Interviewer: The target is molybdopterin synthase subunit MoaD from Halanaerobium: MALKVKFYSLFRINLKSSGTEYELDNEITIAELIEKLDQEYDGYFTQKLLEEDRSISAGAIILVNGHNVLHLDQLETKISNQDIVTLFPPSAGG

The starting antibody Fv, numbered sequentially along each chain, is: VH: QITLKESGPTLVKPTQTLTLTCTVSGFSLTSSAVHWIRQPPGKALEWLGVILSNDKKYYNAAFMSRLTITKDNSKNQVVLTMNNMDPVDTATYYCARIGQPPDYGGYWGQGTLVTVSS VL: DIQMTQSPSSLSASVGDRVTITCKASQDIVTALAWYQQKPGKAPKLLIYDASSRATGVPDRFSGSGYGTDFTFTISSLQPEDIATYFCQQSFGLPLTFGQGTKLEIK

Co-folded model of the target and the binder:
């Protein structure tokens, strides 16, 4: 089983990819997922999803299993191999 | 096994304060959010609010002035307090764990019917 | 608030029929949509999450599809035990909001 990460809107277009998968050894947070993605995509996901104070940017959408992390634990929301994460950049920036 | 169970009064008089307790088992309130949702008889479900694992709270603006959600992590309890009850607040009240493993939002309490009547 | 408009409000069908129910969101909610079954006097039961993923133990005759604003729930071959009210729920924004429900009856 793998963690599935889906790219939507300008993420999909600009990266020419519908997503990626990670086989995790343990549960991680959304913050840790963004760090993994940044290593693969040169900081692109931090640039689009986060403000300098590490809060989620206005208009950025992060879903875990169809739920906006705003009503979960935001960047501390825990995820594992059976989860689906959906990433949607702010429309104005991207 | 994950369970949630609502408890509290089933009859409340108009203007009184409702206090409902959700007792959870099989997961920790330090690792999961808990939602309160109600269903008036024969009507659609209405979301009331959520308390996150870190105690941050969000309330439905329609109820925000009279609604408080608190929790006690060591007792596995989430408490809904709703002031100034009115007959239109008659509903079945649920607590629920939504959007997290396992089953990604499939855990609801059985619900408790609260009747607001003179 | 994000309004969920569900159609139809009631439906009568025969055993073995394909049943289709739709929900429309008042704004783009990506895949942040769930489908529930509710029988009288019972709590809702999650059938579909993330628009198209079946919850554990849900028979494969139940399916969901859609993206953005238009979502479809399908029962491929209606069974007698499927008599219930079905509704969608968006989890994109707060407050969480629900469709008004579709009451499904067997002819």
């Amino acid at each position: 089983m793998a963690l599935k990460v889906k790219f939507y809107s300008l993420f999909r277009i600009n990266l020419k990819s519908s997503g990626t998968e990670y086989e995790l050894d343990n549960e991680i947070t959304i913050a840790e997922l963004i760090e993994k993605l940044d290593q693969e995509y040169d900081g692109y996901f931090t640039q689009k999803l986060l403000e300098e104070d590490r809060s989620i940017s206005a208009g950025a959408i992060i879903l875990v299993n169809g739920h906006n992390v705003l009503h979960l634990d935001q960047l501390e929301t825990k995820i594992s191999n059976q989860d689906i994460v959906t990433l949607f950049p702010p429309s104005a920036g991207g | 096994q994950i369970t949630l169970k609502e408890s509290g009064p089933t009859l409340v008089k108009p203007t009184q304060t409702l206090t409902l307790t959700c007792t959870v088992s099989g997961f920790s309130l330090t690792s999961s959010a808990v939602h309160w949702i109600r269903q008036p008889p024969g009507k659609a479900l209405e979301w009331l609010g959520v308390i996150l694992s870190n105690d941050k709270k969000y309330y439905n603006a329609a109820f925000m002035s009279r609604l408080t959600i608190t929790k006690d992590n060591s007792k596995n309890q989430v408490v809904l307090t709703m002031n100034n009850m009115d007959p239109v607040d008659t509903a079945t009240y649920y607590c629920a764990r939504i959007g997290q493993p396992p089953d990604y939002g499939g855990y609801w309490g059985q619900g408790t019917l609260v009747t607001v009547s003179s | 608030d994000i309004q969920m408009t569900q159609s139809p409000s009631s439906l009568s069908a025969s055993v073995g029929d394909r049943v289709t129910i739709t929900c429309k969101a008042s704004q783009d909610i990506v895949t942040a949509l769930a489908w529930y079954q509710q029988k009288p006097g019972k709590a809702p039961k999650l059938l579909i999450y993330d628009a198209s993923s079946r919850a554990t133990g849900v028979p494969d005759r139940f399916s969901g599809s859609g993206y953005g604003t238009d979502f479809t729930f399908t029962i491929s071959s209606l069974q007698p035990e499927d008599i219930a009210t079905y509704f969608c729920q968006q989890s994109f924004g707060l407050p969480l909001t629900f469709g008004q429900g579709t009451k499904l009856e067997i002819k």

Designer: All structures and effects on binding are a prediction model's estimates, not measurements.

Interviewer: Do heavy-chain K to E at position 56, light-chain A to Y at 32 and light-chain Y to N at 49 sacrifice binding strength?

Designer: Yes, predicted strength falls sharply, and no reliable complex emerges. Light-chain A32 sits against target L63, where tyrosine may not fit, and light-chain Y49 rests on target N65. The starting design remains the parent sequence.

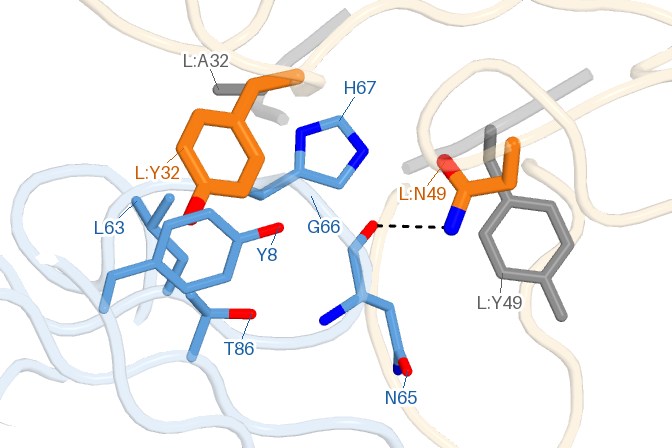
Light-chain A to Y at 32 and Y to N at 49 near target L63 and N65, with old side chains gray, new ones orange and target residues blue. Here and below, any dashes link polar atoms that lie close in one sampled model; some don't hold up in repeat predictions, and the text doesn't count them.

Interviewer: Do heavy-chain L to V at position 52 and S to G at 53, with light-chain L to Q at 96, help or hurt?

Designer: They hurt predicted binding badly, leaving the docking uncertain. In the parent sequence, heavy-chain L52 meets target H71 and L72, while heavy-chain S53 hydrogen-bonds to target D73 through both backbone and hydroxyl. Trimming both plausibly loosens that grip.

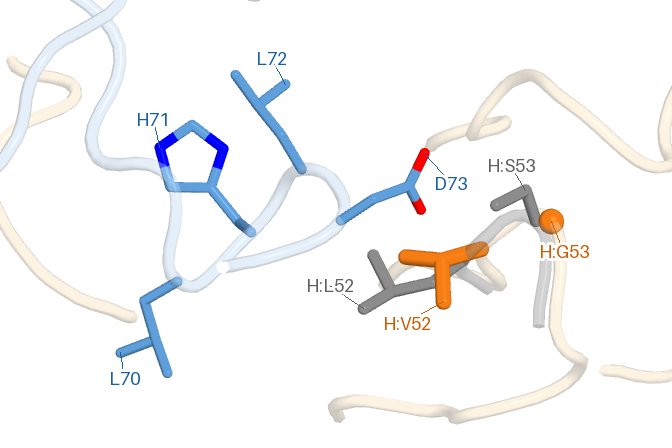
Heavy-chain L to V at 52 and S to G at 53, overlaid on the parent's pose near target H71, L72 and D73.

Interviewer: Is binding impaired by heavy-chain I to F at position 98 and light-chain L to S at 94?

Designer: Not at all; predicted binding is enhanced, and this becomes the parent sequence. The phenylalanine still meets target H67, and the serine target H71. Heavy-chain A33 now reaches target L72, and heavy-chain H35 hydrogen-bonds to target H71's backbone, though light-chain S91 loses its bond to target G66. An aromatic ring may suit the histidine, but neither change is isolated.

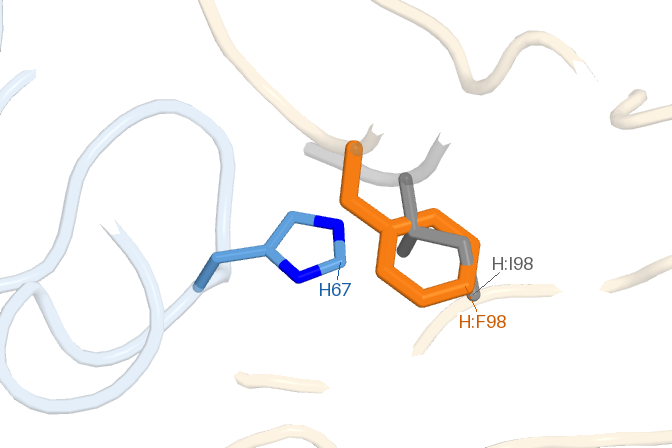
Heavy-chain I to F at 98 beside target H67.

Interviewer: What do heavy-chain A to D at position 33 and light-chain D to T at 50 do to affinity?

Designer: They greatly reduce predicted affinity, with no dependable binding mode. Threonine cannot replace light-chain D50's salt bridge to target K6, and the new aspartate would put charge against hydrophobic target L72. Either could be responsible.

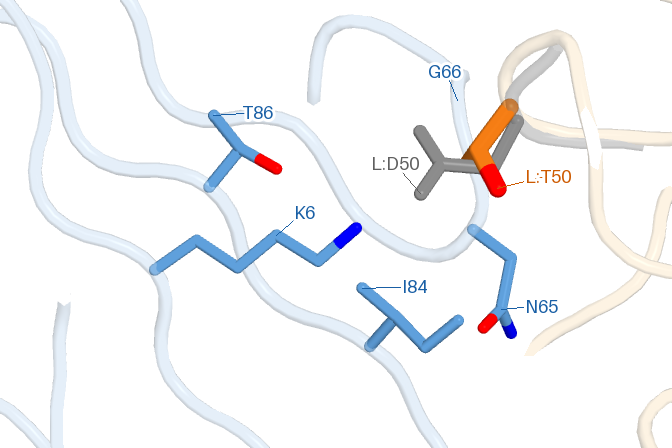
Light-chain D to T at 50, overlaid on the parent's pose near target K6, N65 and G66.

Interviewer: Explain whether heavy-chain Y to F at position 58 with light-chain Y to R at 49 gains or loses affinity.

Designer: This candidate loses predicted affinity. Phenylalanine lacks the hydroxyl that bonds to target Q74. Arginine adds hydrogen bonds to target N65 and Q82, but these may not repay the cost of confining a flexible, charged side chain.

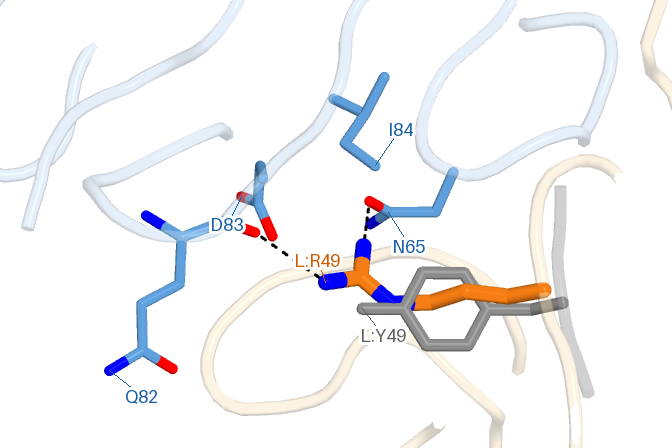
Light-chain Y to R at 49 near target N65 and Q82.

Interviewer: Is binding worse or better with heavy-chain Y to Q at position 104 and light-chain S to H at 91?

Designer: Worse, as modelled. Glutamine engages target N65, Q82 and D83 more closely than tyrosine does, and histidine keeps serine's bonds to target H67 and N68. The contacts don't explain the decline.

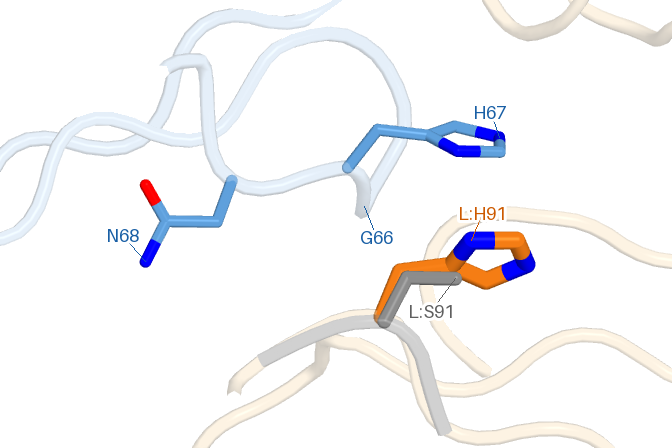
Light-chain S to H at 91 beside target G66, H67 and N68.

Interviewer: Do heavy-chain S to G at position 32, P to E at 101 and Y to W at 104 sacrifice strength?

Designer: Yes, predicted strength drops. Tryptophan settles against target N65 and D83, but glutamate gives up proline's contacts with target K78 and I79, and heavy-chain Q100 loses its bond to target D73. Those losses may outweigh the gain.

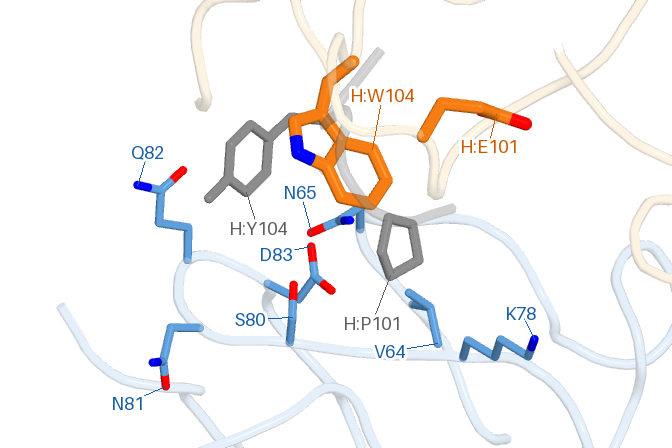
Heavy-chain P to E at 101 and Y to W at 104 near target N65, K78 and D83.

Interviewer: Do heavy-chain S to I at position 32 and light-chain S to T at 91 help or hurt?

Designer: Neither; predicted binding is about the same, so the parent sequence stays. Isoleucine, like serine, only grazes target D73. Threonine shifts a hydrogen bond from target H67 to G66, and gains and losses along the heavy chain appear to cancel.

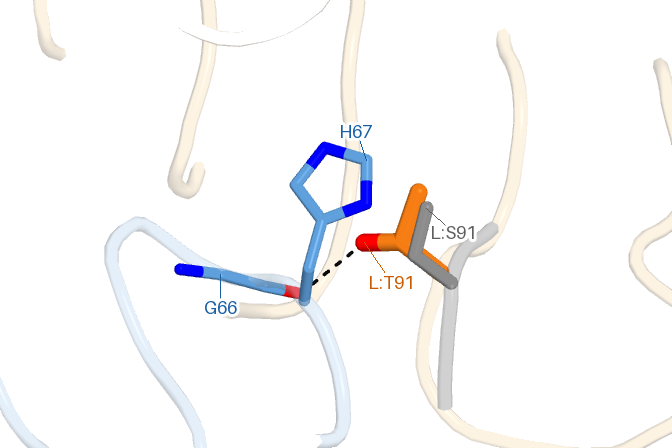
Light-chain S to T at 91 beside target G66 and H67.

Interviewer: Is binding impaired by heavy-chain Q to H at position 100 and P to K at 101, with light-chain S to L at 94?

Designer: No, predicted binding is roughly preserved, and the parent sequence stands. Histidine loses glutamine's bond to target D73, while lysine trades proline's packing for a bond to target S80, perhaps compensating. Leucine keeps the contact with target H71.

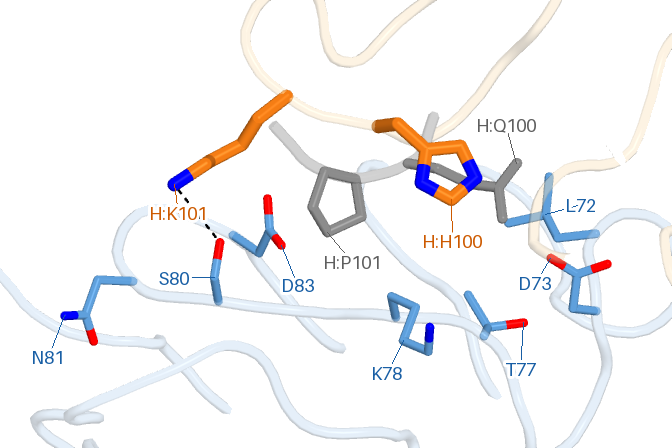
Heavy-chain Q to H at 100 and P to K at 101 near target D73, K78 and S80.

Interviewer: What happens to affinity with heavy-chain P to Y at position 101, plus light-chain D to Y at 50 and F to M at 92?

Designer: Predicted affinity plunges, and the antibody cannot be placed reliably. Light-chain D50's salt bridge to target K6 is again removed, making it a suspect, though the other changes also replace residues that touch the target.

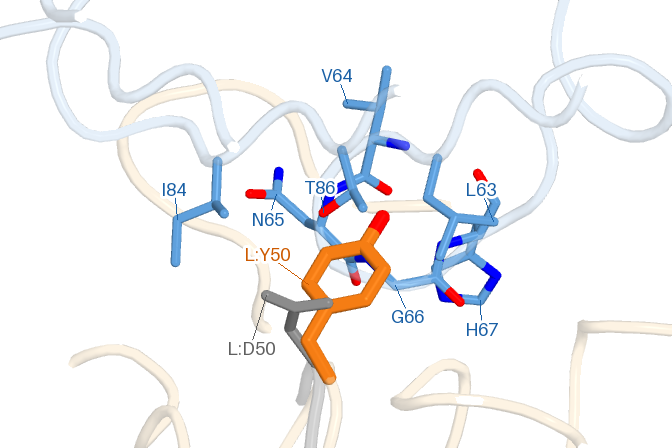
Light-chain D to Y at 50, overlaid on the parent's pose near target N65 and G66.

Interviewer: Does the candidate with heavy-chain G to L at position 99 and light-chain G to Q at 93 gain or lose affinity?

Designer: It loses computed affinity. Heavy-chain G99 lies lightly against target V64, N65, H67 and L72. Leucine presses on target N65, and heavy-chain H35 loses its packing against target H71, suggesting that bulk shifts the fit. Light-chain position 93 stays peripheral.

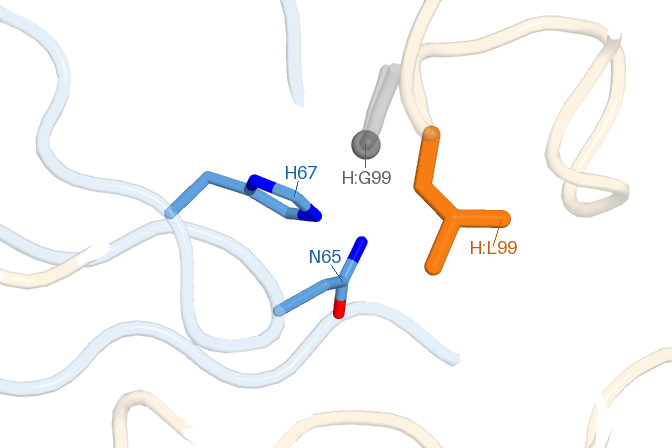
Heavy-chain G to L at 99 near target N65 and H67.

Interviewer: Is binding worse or better with heavy-chain A to E at position 33 and L to W at 52, plus light-chain T to Y at 31?

Designer: Far worse in the prediction, with no trustworthy complex. An acid again replaces the alanine facing target L72. Tryptophan near target Q74 and tyrosine near target L63 could also crowd the interface.

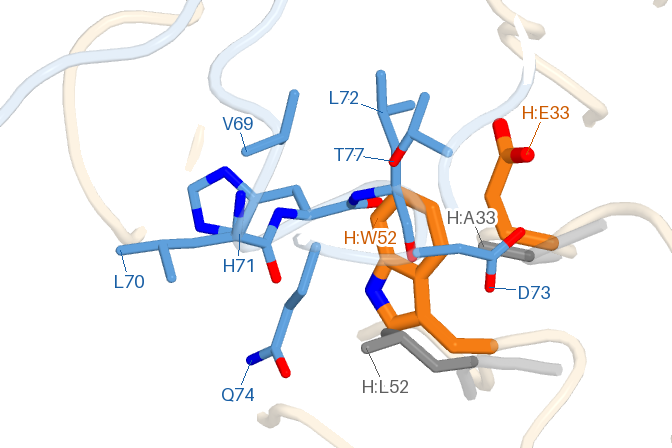
Heavy-chain A to E at 33 and L to W at 52, overlaid on the parent's pose near target L72 and Q74.

Interviewer: Do light-chain S to K at position 53 and L to F at 96 sacrifice strength?

Designer: Yes, modelled strength falls. Lysine makes closer contact with target I84, and phenylalanine keeps leucine's contact with target H71. Light-chain S91 swaps a bond from target H67 to G66, but the contacts offer no clear cause.

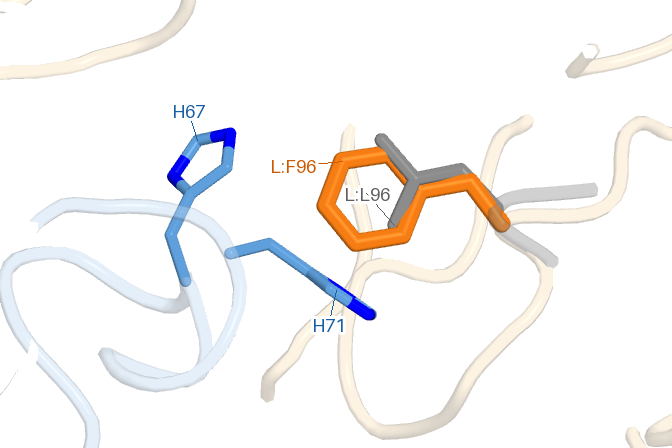
Light-chain L to F at 96 near target H67 and H71.

Interviewer: Do heavy-chain P to K at position 101, with light-chain V to I at 30 and A to S at 32, help or hurt?

Designer: They help predicted binding, and all three carry forward. Lysine exchanges proline's packing for hydrogen bonds to target S80 and N81. Isoleucine keeps target F88 and trades target Y8 for I61. Serine stays against target L63 and adds a bond to target G66's backbone. The lysine also appears in an earlier neutral candidate, so it may not suffice alone.

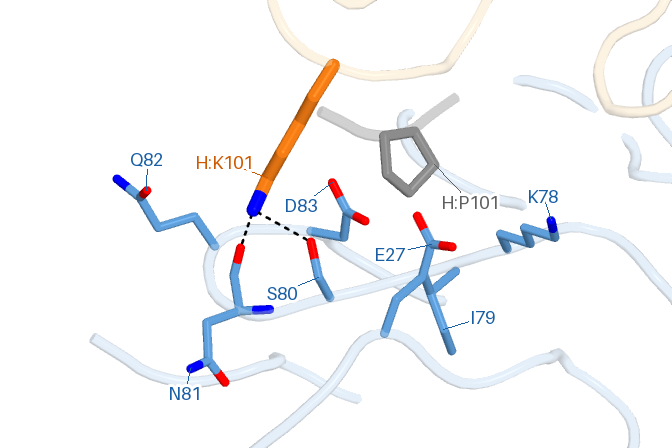
Heavy-chain P to K at 101 near target K78, S80 and N81.

Interviewer: Is binding impaired by heavy-chain G to K at position 99 and light-chain F to Y at 92?

Designer: Yes, predicted binding is impaired. Lysine reaches target L72, but glycine's backbone bond to target N65 disappears, as does heavy-chain K101's bond to target N81. Tyrosine keeps phenylalanine's contacts, so losing glycine seems the likelier cause.

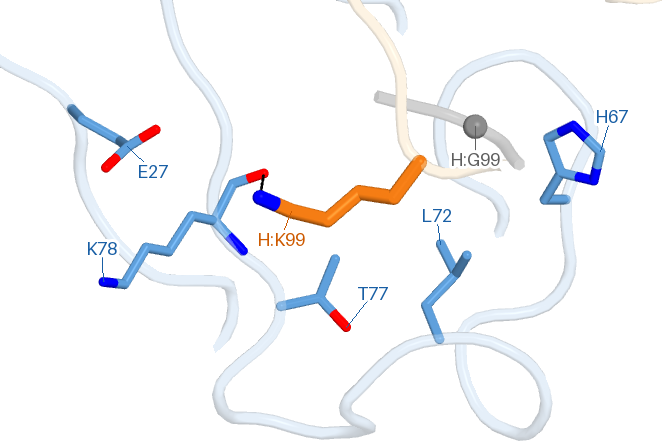
Heavy-chain G to K at 99 near target H67 and L72.

Interviewer: What do heavy-chain K to N at position 56 and G to L at 99 do to affinity?

Designer: They reduce expected affinity. Asparagine loses only a faint contact with target Q74. Leucine touches target V64, N65 and L72 but forfeits the backbone bond to N65. Every replacement of this glycine accompanies a decline, suggesting that side chains fit poorly here.

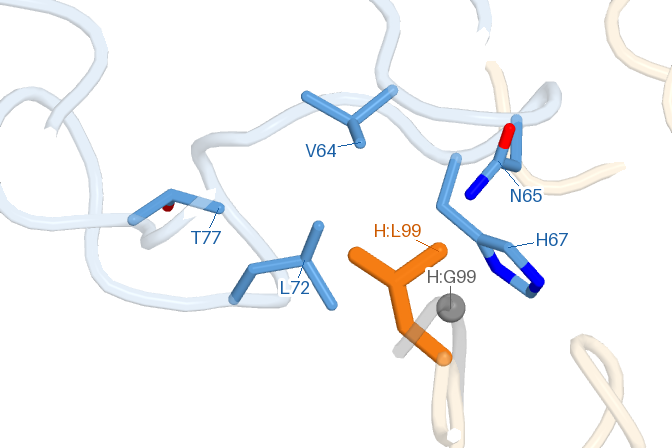
Heavy-chain G to L at 99 near target V64, N65 and L72.

Interviewer: Does heavy-chain Y to F at position 58 with light-chain F to L at 92 gain or lose affinity?

Designer: It gains predicted affinity and becomes the parent sequence. Phenylalanine drops the bond to target Q74, while leucine preserves packing against target I61 and the backbone bond to target N68. Light-chain S91 trades a bond to target H71 for one to G66, and light-chain S94 regains target H71. The smaller leucine may let its loop settle better, though it isn't tested alone.

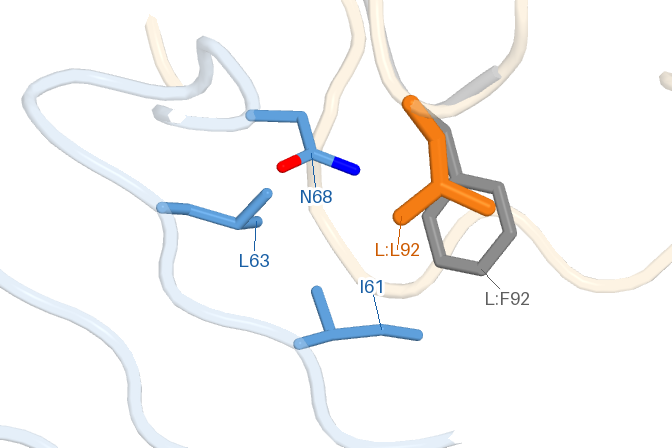
Light-chain F to L at 92 near target I61, L63 and N68.

Interviewer: Is binding worse or better with heavy-chain F to P at position 98, plus light-chain I to V at 30 and L to F at 92?

Designer: Much worse, as predicted, with no convincing docking. Both light-chain changes restore previously tolerated residues, which points toward proline. It removes the ring against target H67 and may distort the loop.

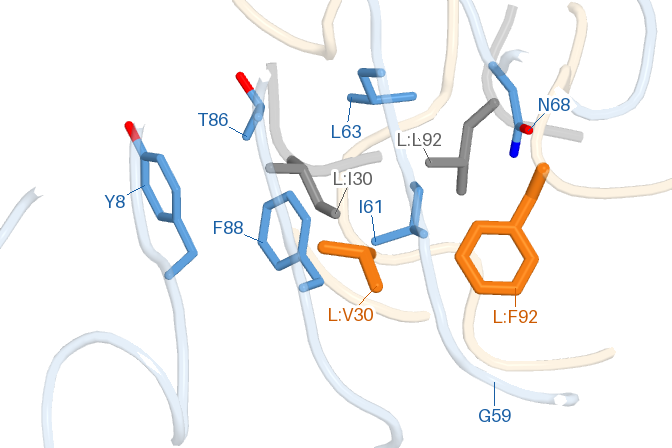
Light-chain I to V at 30 and L to F at 92 near target I61, N68 and F88.

Interviewer: Which design is best overall?

Designer: The seventeenth candidate, predicted to bind far better than the start. It carries heavy-chain F58, F98 and K101, and light-chain I30, S32, L92 and S94: VH: QITLKESGPTLVKPTQTLTLTCTVSGFSLTSSAVHWIRQPPGKALEWLGVILSNDKKFYNAAFMSRLTITKDNSKNQVVLTMNNMDPVDTATYYCARFGQKPDYGGYWGQGTLVTVSS VL: DIQMTQSPSSLSASVGDRVTITCKASQDIITSLAWYQQKPGKAPKLLIYDASSRATGVPDRFSGSGYGTDFTFTISSLQPEDIATYFCQQSLGSPLTFGQGTKLEIK

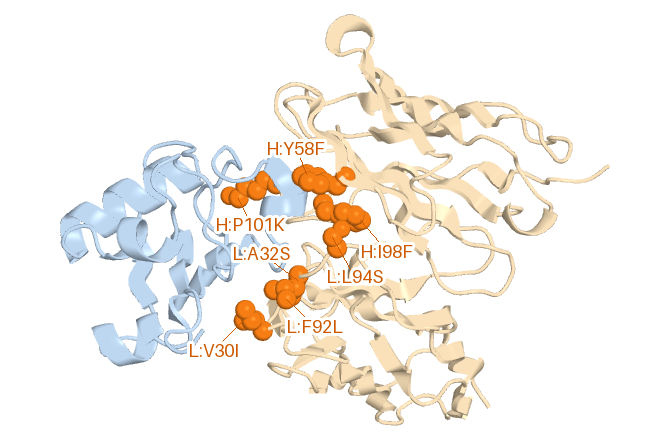
The final complex, with the target pale blue, the binder pale orange and side chains that differ from the start as orange spheres.

Interviewer: What does this target want from a binder?

Designer: The predictions favor hydrogen bonds along the target's N65 to N68 loop, flanked by hydrophobic packing. On the light chain, that means acidic D50 facing target K6, small hydroxyl-bearing residues at 32 and 91, aliphatic residues at 30 and 92 against target I61, and Y49 over target N65.

On the heavy chain, they favor an aromatic at 98 against target H67, glycine at 99, lysine at 101 reaching target S80, and tyrosine at 104. Heavy-chain H35, A33 and S53 hold target H71, L72 and D73, respectively.

They disfavor acids at heavy-chain 33, proline at heavy-chain 98, bulk at heavy-chain 99 or light-chain 32, and losing light-chain D50. Since every candidate combines changes, each preference is an inference.